Interviewer: This site on a stress responsive A/B barrel domain mixes greasy side chains with charged and polar ones. A binder has to cover the former while leaving the latter either water or a partner.

The target sequence is: MMLHSVYFWLDPALTEAQHLEFEAGLRALCSIDVVANGRIGIPATTPSRPVTDHSFHHALFLEFQSVDHHNAYQVHPDHDVFVKTFAPWFRTVRVYDTEFAPTV

The starting minibinder, 65 residues long, is: SGNYSKSEQKQLAKKRKEFEEMAKDYVRRRRARAGRAAKTEEEANRFTGAELREIAELVETWLNI

How do the two meet?

Designer: The binder's first helix lies along helical parts of the target, while its third helix and tail reach toward the target's strands. All structures and outcomes here are computed by a predictive model, not measured. Each round is compared with the parent sequence, the best design so far.

Interviewer: Say we put F19Y into the binder. Gain, loss, or no real change in predicted binding?

Designer: Gain. Phe19, in the first helix, rests against the target's Val83. Tyrosine keeps that contact, adds packing on the target's Lys84 and hydrogen bonds to its Asp80. A ring tipped with a hydroxyl seems to suit this boundary between greasy and charged surface. Tyr19 is carried forward.

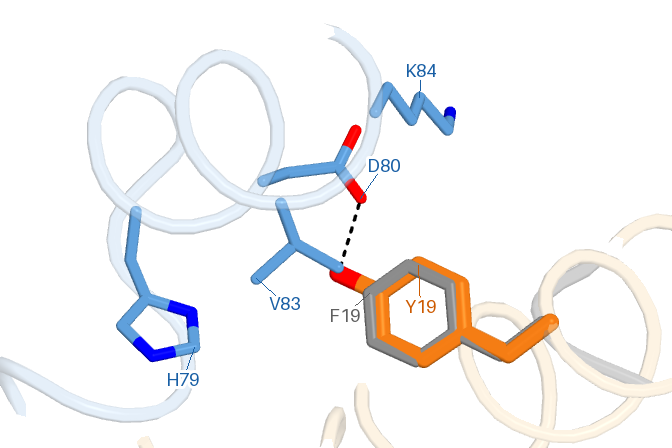
F19Y, with the old side chain gray, the new one orange, and target residues His79, Asp80, Val83 and Lys84 blue. Throughout, dashed lines are the polar contacts of just the one model drawn; some don't hold up in repeat predictions, and the text doesn't count them.

Interviewer: How is predicted binding affected by M22S?

Designer: Very negatively. Met22, a turn further along the helix, lies against the target's Lys84, whereas serine makes no lasting contact. It is probably too short and polar to cover the lysine's hydrocarbon stem. Methionine stays.

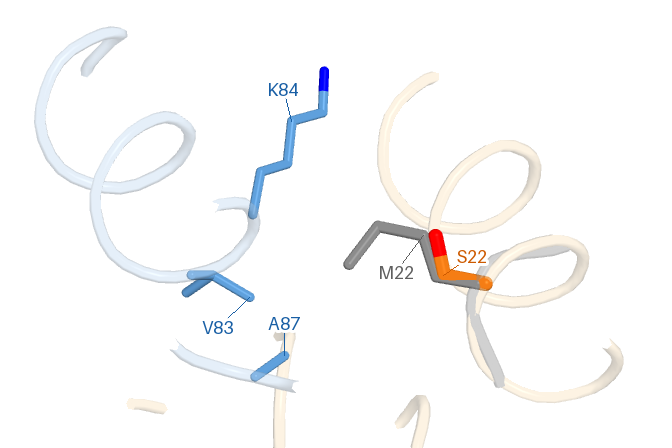
M22S beside the target's Val83, Lys84 and Ala87.

Interviewer: Does the Q11V variant represent an improvement in modelled binding?

Designer: Yes, an improvement. Both side chains touch the target's Val75 from the first helix, so the contacts alone don't explain it. Plausibly a nonpolar valine is a better neighbour for another valine than glutamine is. Val11 joins the parent sequence.

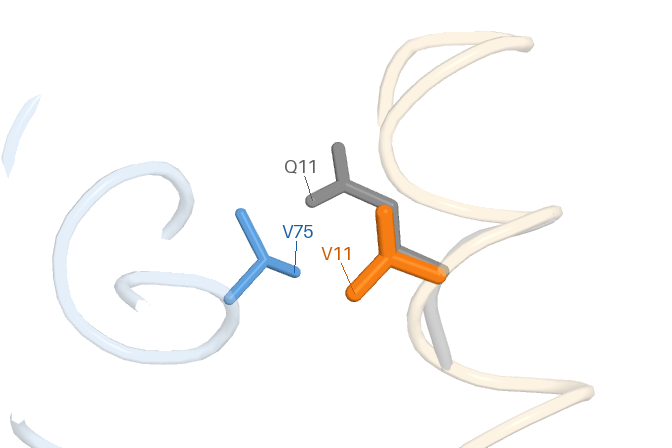
Q11V next to the target's Val75.

Interviewer: Tell me if I65S compromises binding.

Designer: Yes, predicted binding is severely compromised. Ile65, the binder's last residue, nestles among the target's Phe8, Phe82, Phe90 and Val93, and its backbone hydrogen bonds to the target's His4 and Tyr73. Serine trades all this for a backbone bond to the target's His79, presumably leaving a hydrophobic pocket unfilled. Isoleucine stays.

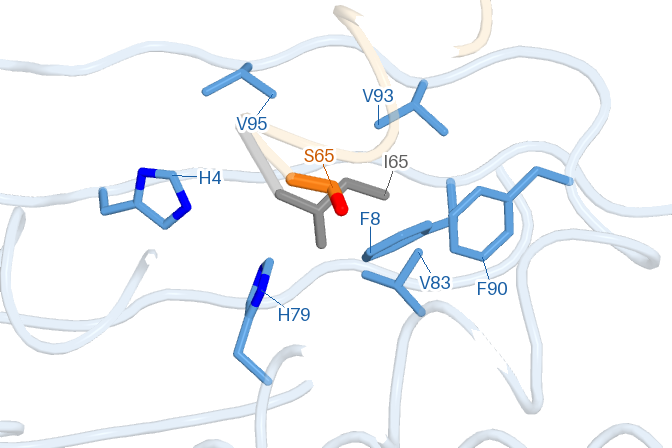
I65S among target residues including His4, Phe8, His79, Phe90 and Val93.

Interviewer: Suppose G2L and Y4N go in together. Gain, loss, or no real change?

Designer: No real change in the prediction. In the binder's opening loop, Gly2 bonds through its backbone to the target's Asn71, and Tyr4 leans on that same residue. Neither replacement holds a contact, which suggests these interactions contribute little. The pair is not kept.

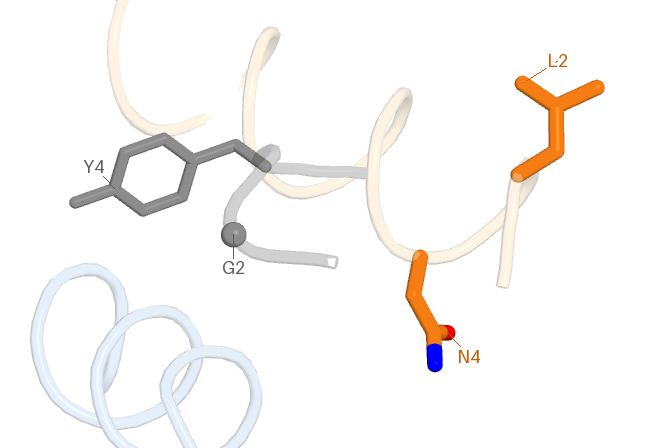
Y4N and G2L, with the old binder overlaid on the new pose and no target residue near enough to draw.

Interviewer: How is binding affected by R33Y with I65K?

Designer: Very negatively, the model predicts. In the parent sequence, Arg33 on the first helix sits near the target's like-charged Arg91, and Ile65 occupies the pocket. The variant cannot be placed reliably, so its contacts are unknown. Burying lysine among phenylalanines should be costly, but this round doesn't separate the mutations. Both are dropped.

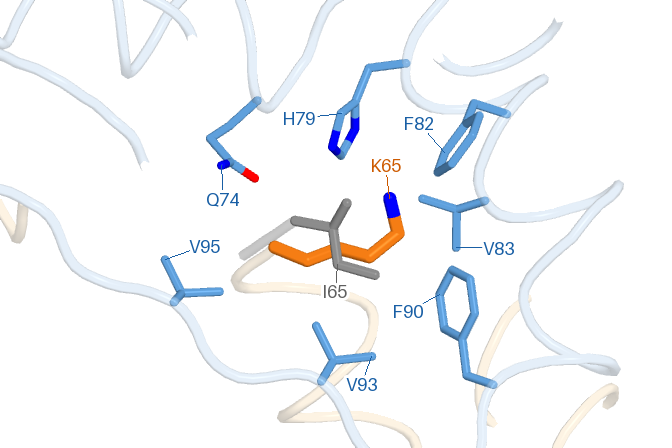
I65K with target residues including Phe82, Val83, Phe90 and Val93.

Interviewer: Does combining R29G and R33Q improve predicted binding?

Designer: No, it is neither better nor worse. On the first helix, Arg29 only grazes the target's Pro88, and Arg33 is close to the target's Arg91. Both replacements lose touch, while the binder's Tyr4 picks up packing on the target's Gln74. Any relief of charge repulsion is apparently small or offset, and the parent sequence stands.

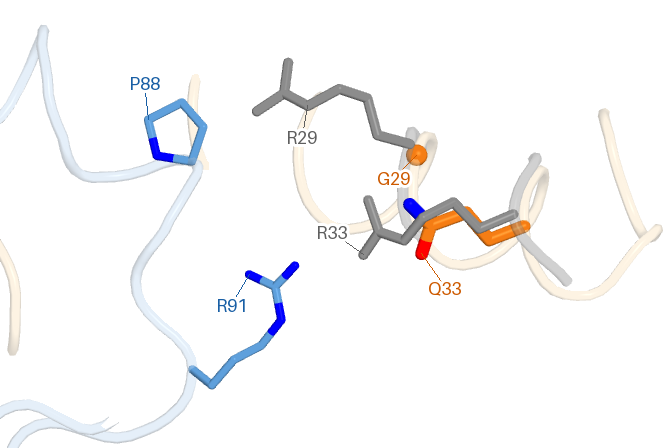
R33Q and R29G near the target's Pro88 and Arg91.

Interviewer: Tell me whether E54R compromises binding.

Designer: No, predicted binding is intact, though no better. Glu54, in the third helix, has no stable partner on the target, while arginine hydrogen bonds to the backbone of the target's Arg91. The binder's Tyr4 meets the target's Gln74, and its Arg30 now presses against that same Arg91, bringing positive charges together. Gains and repulsion may cancel. Glu54 remains.

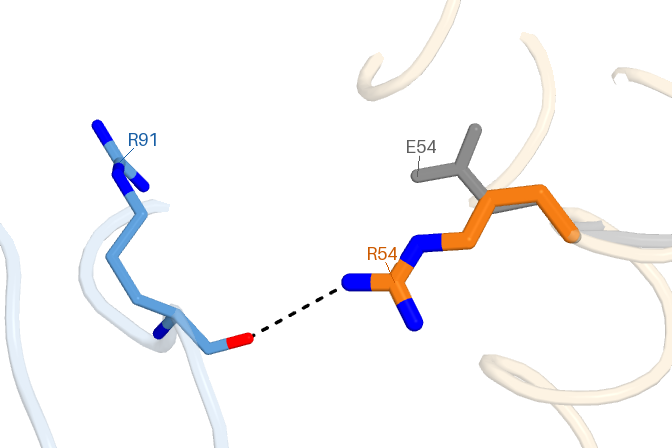
E54R beside the target's Arg91.

Interviewer: Say we introduce S5G. Is a gain expected, a loss, or no real change?

Designer: No real change. Neither serine nor glycine engages the target from this spot in the opening loop, and any added flexibility seems unimportant. Ser5 is retained.

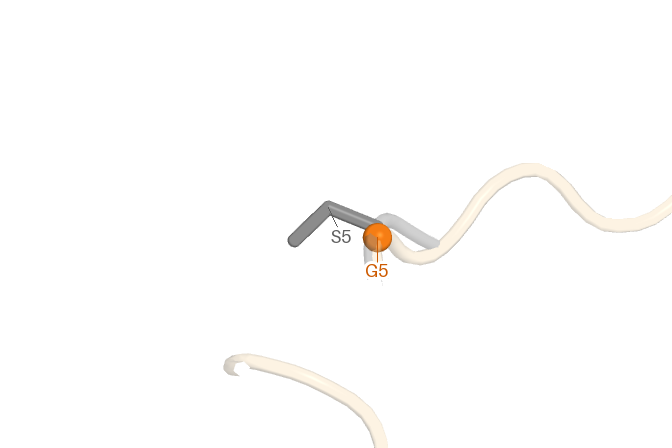
S5G, with no target residue close enough to show.

Interviewer: How does modelled binding respond to Y4S plus Y19M?

Designer: Very negatively. Ser4 gives up the contact with the target's Asn71. Met19 still touches the target's Val83 but loses the bond to its Asp80 and the packing on its Lys84. Since Tyr4 was replaced earlier without evident harm, position 19 is the likelier cause, though it isn't isolated here. Both tyrosines stay.

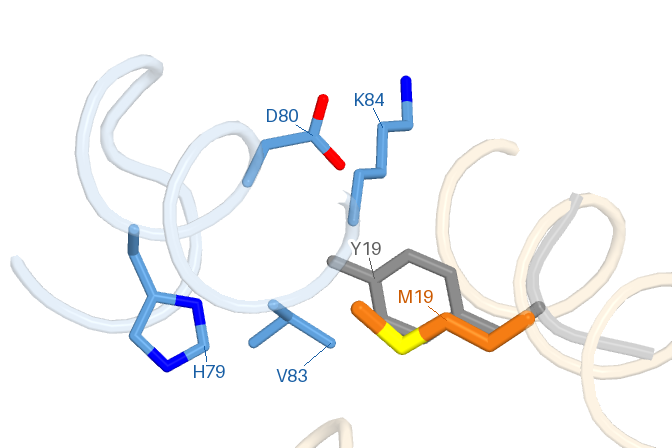
Y19M facing the target's His79, Asp80, Val83 and Lys84.

Interviewer: Is the K39Q variant an improvement?

Designer: No, computed binding is about level. Lys39 lies in a binder loop without a persistent target contact, and glutamine makes none either, so this charge appears incidental. The parent sequence is unchanged.

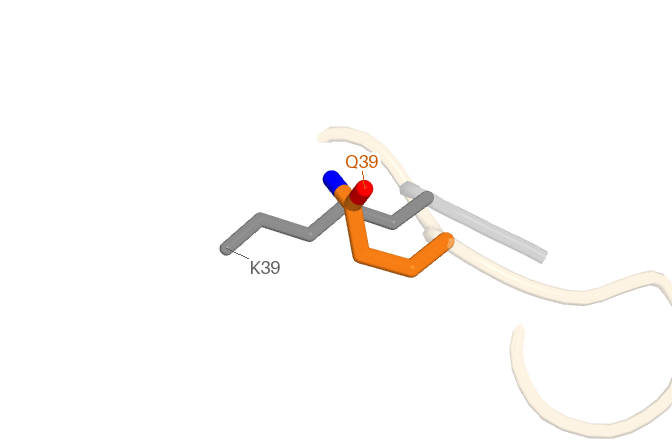
K39Q, with no target residue within drawing distance.

Interviewer: Tell me if R29A together with N64V compromises binding.

Designer: It doesn't; the pair is predicted to strengthen it. Ala29 gives up a glancing contact with the target's Pro88. Asn64, ending the third helix, only brushes the target's His4, Gln74 and Val95, whereas Val64 makes a backbone hydrogen bond to that histidine. The binder's Tyr4 and Leu12 also settle against the target's Gln74, with Tyr4 hydrogen bonding to it. That suggests a subtle reseating, which can't be credited to either mutation alone. Both are carried forward.

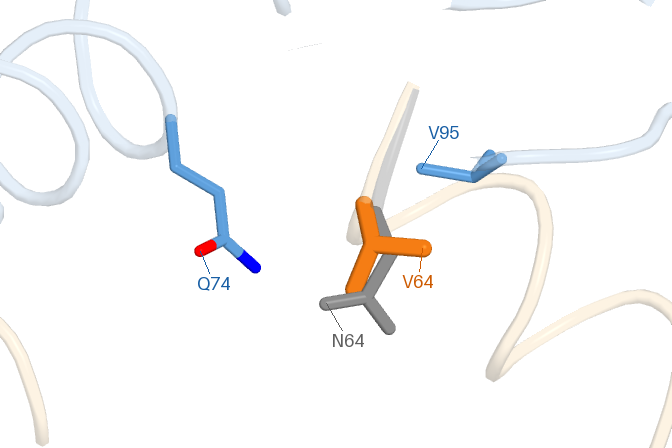
N64V near the target's Gln74 and Val95.

Interviewer: Say we make I65V. Gain, loss, or no real change?

Designer: No real change is predicted. Valine keeps the backbone bonds to the target's His4 and Tyr73 and still meets its Phe8, Phe82 and Phe90, losing only Val93. The pocket seems to accept a slightly smaller branched hydrophobe. Ile65 stays.

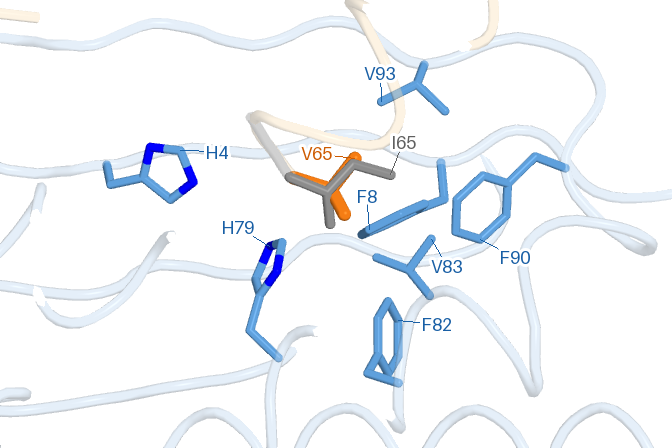
I65V among target residues including Phe8, Phe82, Phe90 and Val93.

Interviewer: How is predicted binding affected by Y26F?

Designer: Negatively. Tyr26, in the first helix, rests on the target's Pro88 and hydrogen bonds to its Arg91 and the backbone of its Phe90. Phenylalanine lies against the proline and arginine but has no hydroxyl for those bonds. New packing between the binder's Glu18 and the target's Lys84 apparently doesn't compensate. Tyrosine is retained.

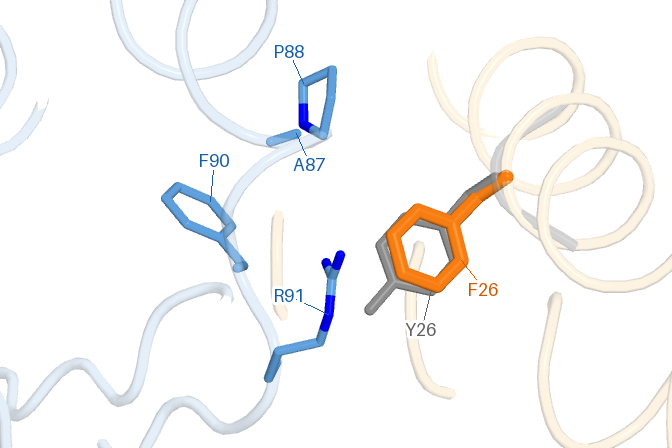
Y26F beside the target's Ala87, Pro88, Phe90 and Arg91.

Interviewer: Does R33H with T61M represent an improvement?

Designer: No, a large predicted regression. His33 loses the approach to the target's Arg91. Thr61, in the third helix, touches the target's Val93, and methionine reaches its Thr92 as well, but the binder's Tyr4 and Leu12 lose their hold on the target's Gln74. The longer side chain may shift the binder, although a histidine effect can't be excluded. Neither is kept.

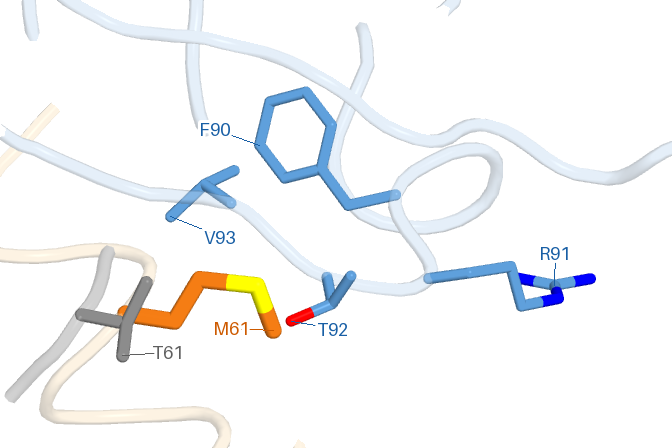
T61M against the target's Phe90, Arg91, Thr92 and Val93.

Interviewer: Tell me if L63V is expected to compromise binding.

Designer: No, it is predicted to stay much the same. Leu63, in the third helix, hydrogen bonds to the target's Gln74 through its backbone, and valine does likewise, which probably explains the tolerance. Leucine remains.

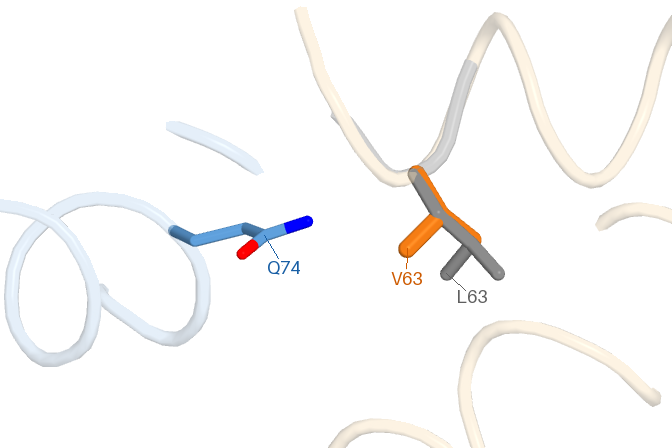
L63V next to the target's Gln74.

Interviewer: Suppose we combine L12V and I65S. Gain, loss, or no real change?

Designer: A predicted loss. Leu12, in the first helix, covers the target's Gln74 and Val75, while valine scarcely reaches the latter. Ser65 makes backbone bonds to the target's Tyr73 and His79 but gives up its His4 bond and the pocket packing. The binder's Tyr4 packing and Leu63 bond to that Gln74 also go. This fits the earlier serine result, though the contacts don't explain the milder drop, and the share due to L12V is unknown. Both are dropped.

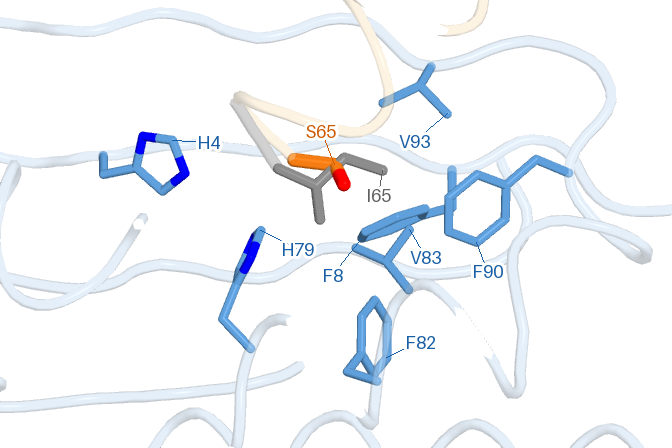
I65S with target residues including His4, Phe8, His79, Phe82 and Phe90.

Interviewer: Which design comes out best overall?

Designer: The one carrying Q11V, F19Y, R29A and N64V. Its predicted binding is far better than the start's, and its interface is modelled with confidence.

Its sequence is: SGNYSKSEQKVLAKKRKEYEEMAKDYVRARRARAGRAAKTEEEANRFTGAELREIAELVETWLVI

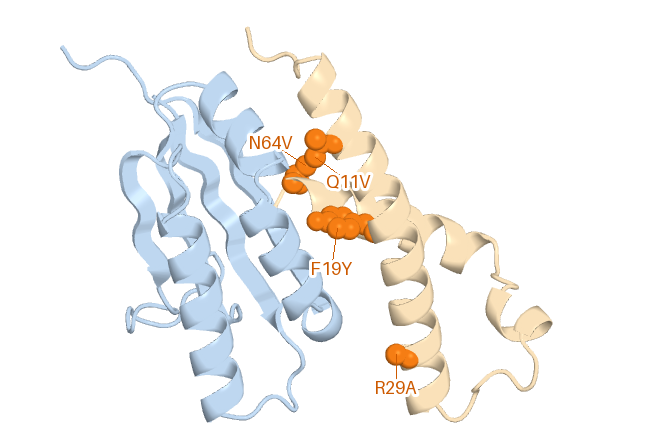
The whole final complex, with the target pale blue, the binder pale orange, and side chains that differ from the start as orange spheres.

Interviewer: So what does this target want from a binder?

Designer: The predictions favor a branched hydrophobe, isoleucine or valine, at binder position 65, seated among the target's phenylalanines. They favor tyrosines at 19 and 26, whose rings pack while their hydroxyls can bond to the target's Asp80 and around its Phe90 and Arg91, respectively. They also prefer methionine's reach at 22 and valine over glutamine at 11. Ala29 and Val64 are supported only as a pair. The binder's Lys15 and Trp62 sit in the modelled interface too, but no round tests them.

What the predictions argue against is serine at 22 or 65 and removing either of those tyrosine hydroxyls. Lysine at 65 and methionine at 19 or 61 are suspect, though each appears only alongside another mutation. Changes at binder positions that don't engage the target, such as 5 and 39, are expected to offer little.